The target is dihydrofolate reductase from Bacteroidota: MKVTVIANISANGRILIADNPHHQLPPEAMEFYVQFVRQVGNIVIGLKTFENFLKFPKEVKELFKGVEIIILSDKPYTVDGYKTVSSPEEAVEYMSGKDVQEIAIGGGAGTFNAFIDKDLVTDIYFNVNPIITGAGAILGNNSELHSKFKYKEQILKNGFVQLHLAKEGIKTNL

The starting design is a 71-residue minibinder: MTEEQIEQIKKEAYIFLEMLAFESYDSDSASRKIDTIVELLEKEDYKKLVEFLMKNMNNEEAKKFFKEVLS

Computed backbone of the complex, before any changes:
Amino acid sequence: MKVTVIANISANGRILIADNPHHQLPPEAMEFYVQFVRQVGNIVIGLKTFENFLKFPKEVKELFKGVEIIILSDKPYTVDGYKTVSSPEEAVEYMSGKDVQEIAIGGGAGTFNAFIDKDLVTDIYFNVNPIITGAGAILGNNSELHSKFKYKEQILKNGFVQLHLAKEGIKTNL
Amino acid sequence: MTEEQIEQIKKEAYIFLEMLAFESYDSDSASRKIDTIVELLEKEDYKKLVEFLMKNMNNEEAKKFFKEVLS
């Protein structure tokens, strides 16, 4: 089972958001995100992100037809047609019970770090943008985690470098 | 404002809505922008929608189109 994080980052490793007053995310970076999620057929997102999705016009929601949206929330939350999980492990368990080969982790930073800090991430796409900023969250908050990845691909695109990293193995601090 | 221009304005608004929700995460600013865009789309107030998008998007190609629409 692949567990894949997709993140736009600054050159100094800060998470970039689309609502950034100092830097516009390149169109290809945003298109990659949507295309990847549609290809995988699922996405795990935080509750706030899901509540924003619910506000969308029907035409925009229809662009996600066939994509299972899974809500990560530590409190009870139920909306018909959508699965809520209380932990990253529950998300992996839920998707393992289906004929699914890959889970897309859509963010935000709290959702990314929930998976990263438990050493559940197997694949990362970084869209590295040519900006240094002191703003934005850092990926990874577990100081005891030392997980090693191998570069599978690096591609210069229009306005960013895309890196694909795959996990070499699971390391435990005993 | 032509129907072709209106369809392009809606396309840009939809892309920006996706970006705000899925790539701005827990931002209260992004949530307020989503509320405004959705309201303007529902009202079909395309002039105000274009003015809002031009002020809040950092996309120079889209801004060029928006300036043409407002001129």

The binder's first helix lays Y14 and L17 against the target around P57, and sets F22 among target Y33, I45, F56 and F64. In the following loop, binder E23 hydrogen-bonds to target N8 and A18. The second helix forms salt bridges with target D19, K48 and K55.

All structures and binding changes here are computed, with none measured in the lab. Each mutant is built on the baseline, the best design so far, and compared with it. Substitutions always refer to the binder.

## Positions 20 and 31

Would L20A+S31Y be expected to raise or lower binding? Lower it, most likely. In the baseline, binder L20 rests against target D19 and binder S31 hydrogen-bonds to target N52. Alanine shortens the first side chain and tyrosine may crowd the second site, but the mutant has no reliable pose to confirm either effect.

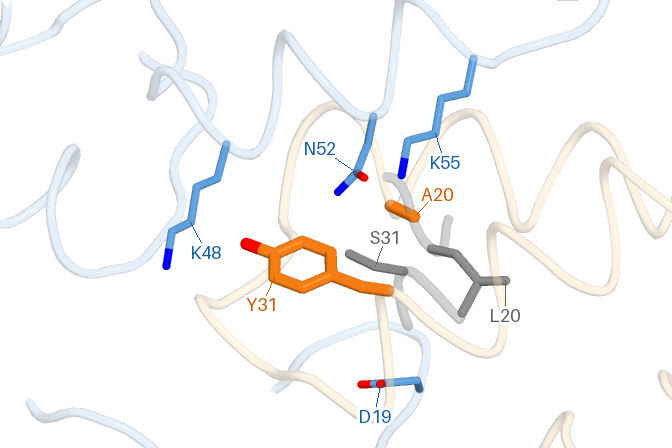
L20A+S31Y near target D19 and N52, with old side chains gray, new ones orange and target residues blue. Here and below, any dashes link polar atoms that lie close in one sampled model; the text follows the consensus of the predictions, so the two can differ.

## Positions 14 and 22

Does Y14A+F22Y improve recognition of the target? No, predicted recognition worsens. Alanine removes the ring that lies against target P57, E59 and V60, while tyrosine adds a hydroxyl to a ring in largely hydrophobic surroundings. The mutant's placement is uncertain, and either substitution could be responsible.

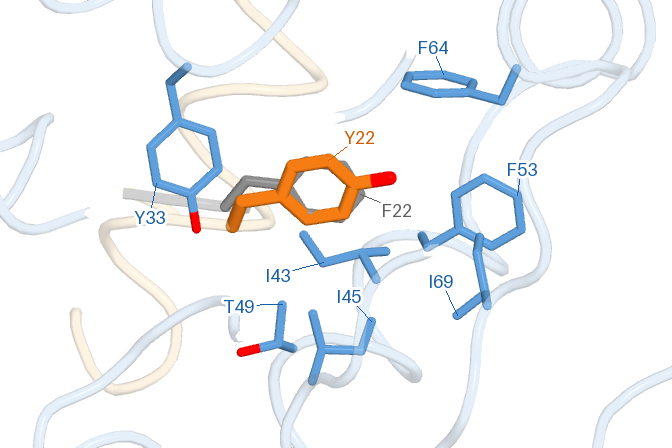
F22Y with target Y33, I45 and F64.

## Positions 17 and 59

What does L17R+N59S do to affinity? It sharply reduces predicted affinity, leaving no dependable pose. Binder L17 covers target F56 and P57, whereas binder N59 only grazes target Q24. A charged arginine facing that nonpolar patch is the likelier cause.

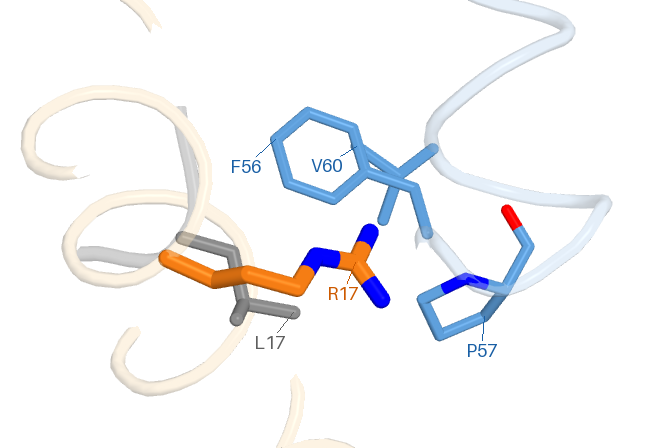
L17R, laid onto the earlier design's pose, with target F56, P57 and V60.

## Positions 22 and 59

Would F22Y+N59T be expected to strengthen or weaken binding? Neither; it would likely stay about the same. Binder Y22 gives up target I45, F56 and F64, instead hydrogen-bonding to target N8 and lying against M30 and Y33. Binder T59 gains a backbone hydrogen bond to target Q24. The polar gains may offset the lost packing.

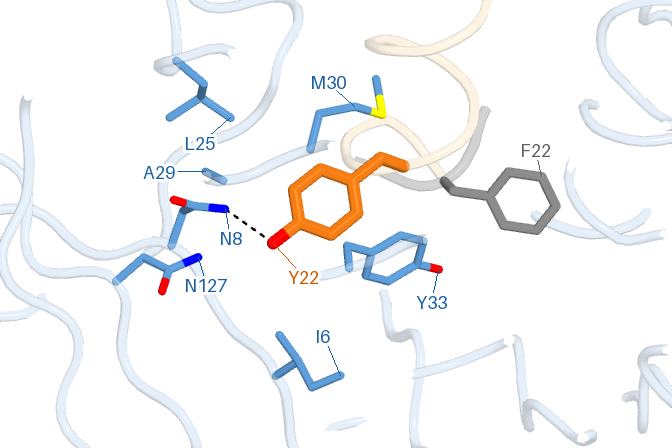
F22Y with target N8, M30 and Y33.

## Positions 18 and 20

Does E18D+L20E confer better recognition? No, it is predicted to worsen. Binder E18 only skims hydrophobic target residues, including V34, L63 and F64, and aspartate keeps the charge with less reach. Glutamate at binder position 20 could be repelled by target D19. With no settled pose, both ideas remain inferences.

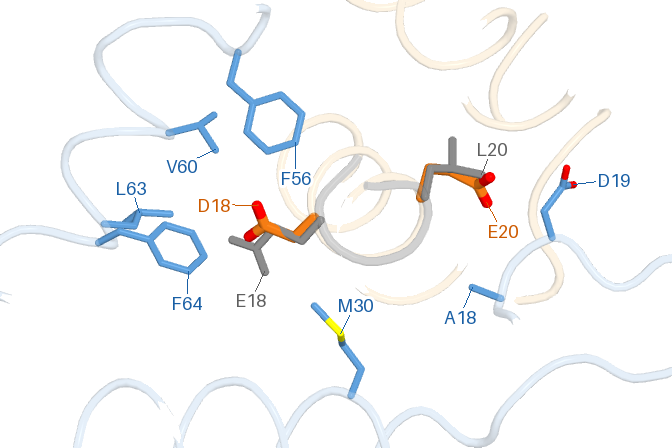
E18D+L20E with target D19, V60, L63 and F64.

## Positions 23 and 59

How does E23N+N59H affect affinity? It raises predicted affinity. Binder N23 keeps the hydrogen bonds to target N8 and the A18 backbone, while losing contact with M30 and Y33. Binder H59 only brushes target Q24 and P27. A neutral amide may be easier to bury than glutamate, though neither substitution is tested alone. Both enter the baseline.

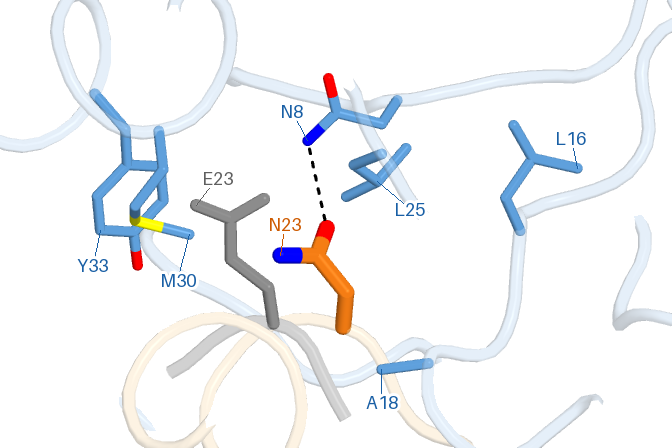
E23N with target N8, A18 and L25.

## Positions 26 and 27

Should D26E+S27D raise or lower binding? Raise it, most likely. Binder D26 simply rests against target K48. The longer E26 also reaches target G108, hydrogen-bonding to its backbone and to T49. Binder D27 makes little contact, although its charge may complement target K48. Both substitutions are carried forward.

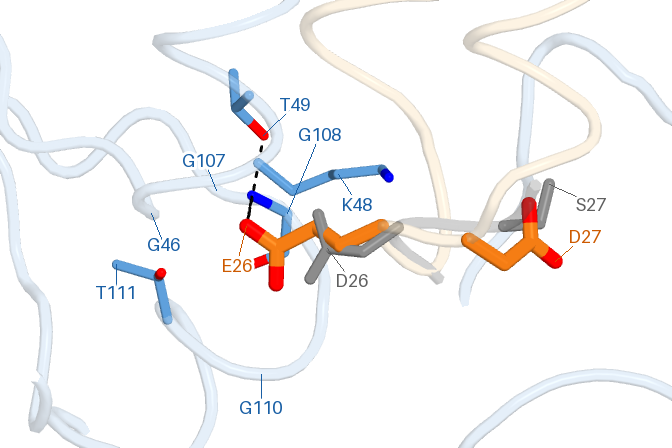
D26E+S27D with target K48, T49 and G108.

## Positions 15 and 26

Is the target better recognized with I15V+E26Q? No, modelled recognition declines. Binder Q26 keeps target K48 and T49 but loses G108, including the backbone hydrogen bond. This suggests that charge matters here as well as length. However, binder position 15 changes too, from no steady contact to a faint one with target P27.

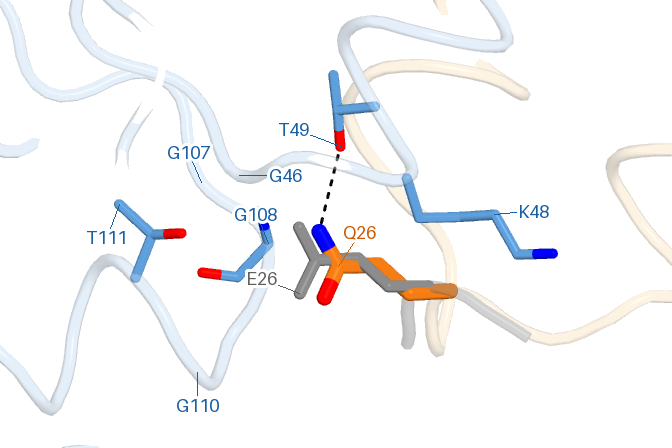
E26Q with target K48, T49 and G108.

## Positions 21 and 58

What happens to affinity with A21P+N58Y? Predicted affinity falls steeply. Binder P21 still touches target F56, but proline lacks a backbone NH and may distort the helix beside binder F22, which loses target T49. Binder Y58 lies against target Q24 but forfeits asparagine's hydrogen bond to the backbone of target P21.

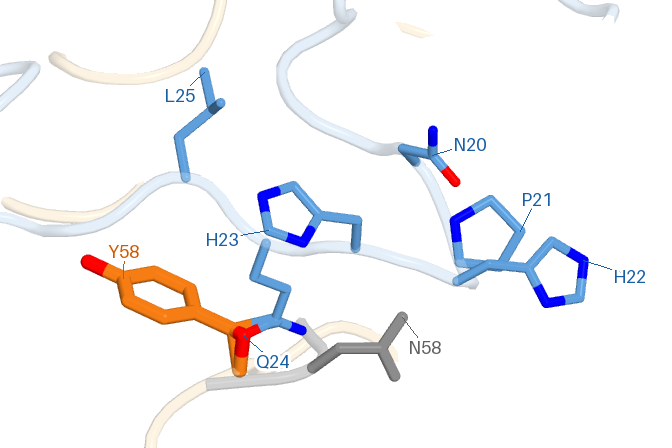
N58Y with target P21 and Q24.

## Positions 17 and 29

Would L17N+S29H be expected to help or hurt binding? Hurt it badly, most likely. Asparagine puts a polar group where leucine covers target F56 and P57, and histidine replaces a serine that hydrogen-bonds to target D19. No trustworthy pose emerges, but the result echoes the mutant containing L17R.

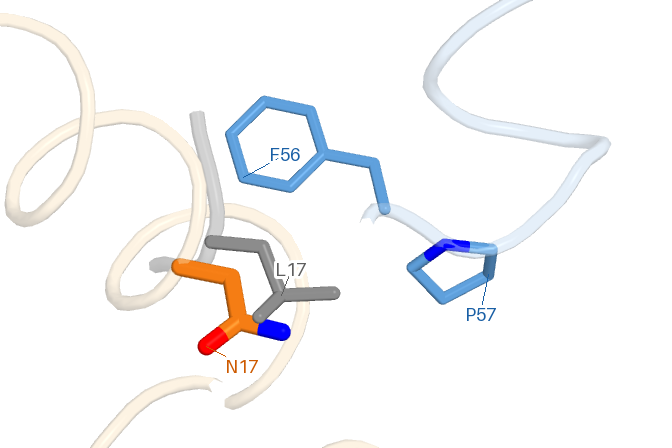
L17N with target F56 and P57.

## Positions 23 and 58

Does N23T+N58W improve recognition? No; predicted recognition is essentially unaffected. Binder T23 loses the hydrogen bonds to target N8 and A18, and binder W58 loses those to target P21 and Q24. Binder E26 also drops its bonds to target T49 and G108, while binder K33 gains one to the target D19 backbone. The contacts do not explain why so much loss is tolerated.

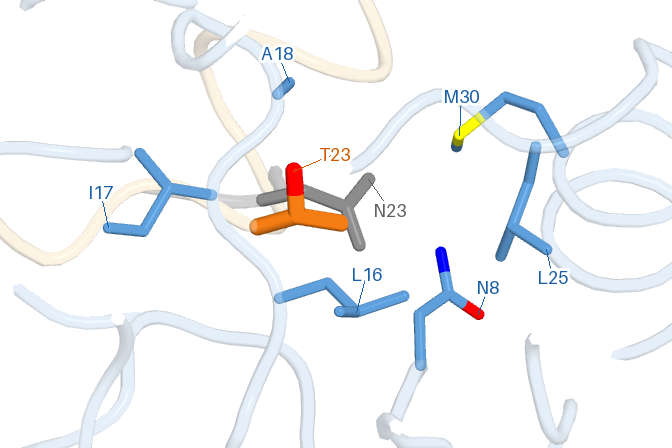
N23T with target N8, I17 and A18.

## Positions 22 and 58

What does F22Y+N58Q do to affinity? It reduces predicted affinity. Binder Y22 again leaves target I45, F56 and F64 and turns toward N8, while binder N23 loses its own hydrogen bond to that residue. Binder Q58 bonds to the backbone of target N20 and Q24. Here the new polar contacts apparently fail to repay the losses.

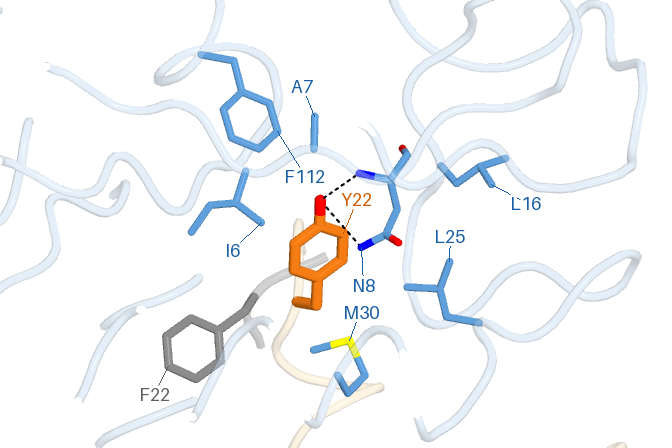
F22Y with target N8, L25 and M30.

## Positions 17 and 18

Would L17I+E18M be expected to raise or lower binding? Raise it greatly, most likely. Binder I17 keeps leucine's contacts with target F56 and P57. Binder E18 touches target M30 and V60, but M18 also reaches V34, F56, L63 and F64. A flexible nonpolar chain plausibly suits this pocket better than a carboxylate, though isoleucine may contribute. Both join the baseline.

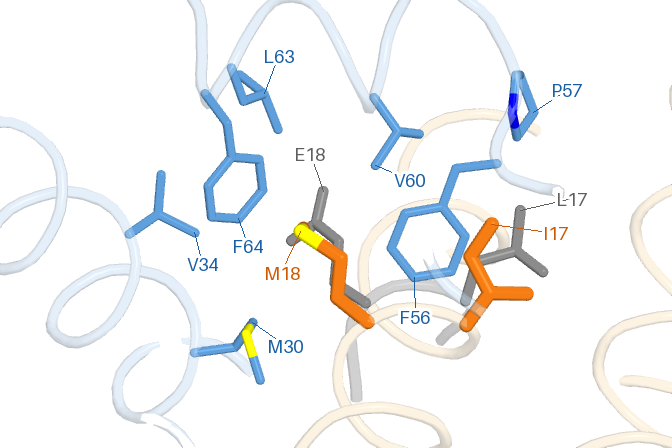
L17I+E18M with target M30, V34, F56, L63 and F64.

## Positions 20 and 22

Does L20K+F22Y confer improved recognition? No, predicted recognition is far worse. Binder K20 gains a salt bridge with target D19 and a hydrogen bond to the A18 backbone. Binder Y22, however, retains only target M30 and Y33, losing I45, T49, F56 and F64. The vacated hydrophobic pocket may outweigh the new charge pair.

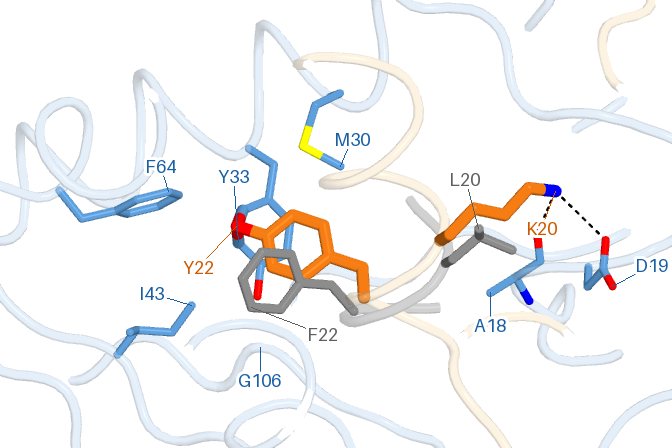
L20K+F22Y with target A18, D19, M30 and Y33.

## Positions 22 and 25

How does F22W+Y25F change affinity? It greatly lowers predicted affinity. Binder W22 stays in the pocket, adding target I43, F53 and G106 and a hydrogen bond to Y33, but losing M30. Binder F25 lacks the hydroxyl that bonds to the target G136 backbone. That loss or crowding by tryptophan could be responsible; more contacts need not mean a better fit.

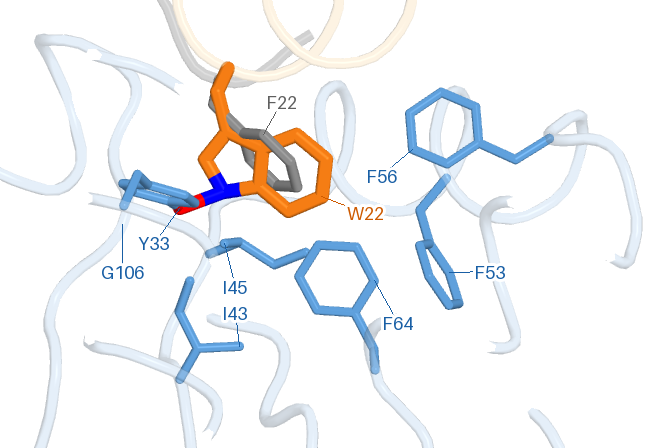
F22W with target Y33, I43, F53 and G106.

## What the target wants

The best design carries L17I+E18M+E23N+D26E+S27D+N59H and is predicted to bind far better than the start: MTEEQIEQIKKEAYIFIMMLAFNSYEDDSASRKIDTIVELLEKEDYKKLVEFLMKNMNHEEAKKFFKEVLS

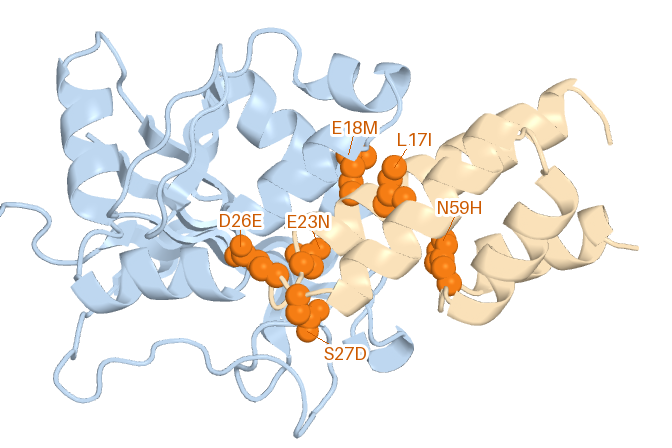
The whole final complex, with the target pale blue, the binder pale orange and side chains that differ from the start as orange spheres.

The predictions favor a hydrophobic face on the binder's first helix. That means leucine or isoleucine at 17 against target F56 and P57, methionine at 18 reaching target V34, L63 and F64, and phenylalanine at 22 among target Y33, I45 and F64. Binder Y14 extends this face to target V60.

In the binder's loop, they favor a small neutral polar residue at 23, tyrosine at 25 bonding to target G136, and glutamate at 26, which ends up bonding to target G108 and T111. Around this core, binder D28, K33 and D35 pair with target K48, D19 and K55, respectively.

The predictions argue against polar or charged residues at binder position 17, acids at 18, proline at 21 and tryptophan at 22. Tyrosine at 22 at best breaks even, and every mutant replacing binder L20 fares worse. Because substitutions always come in pairs, each of these preferences remains an inference.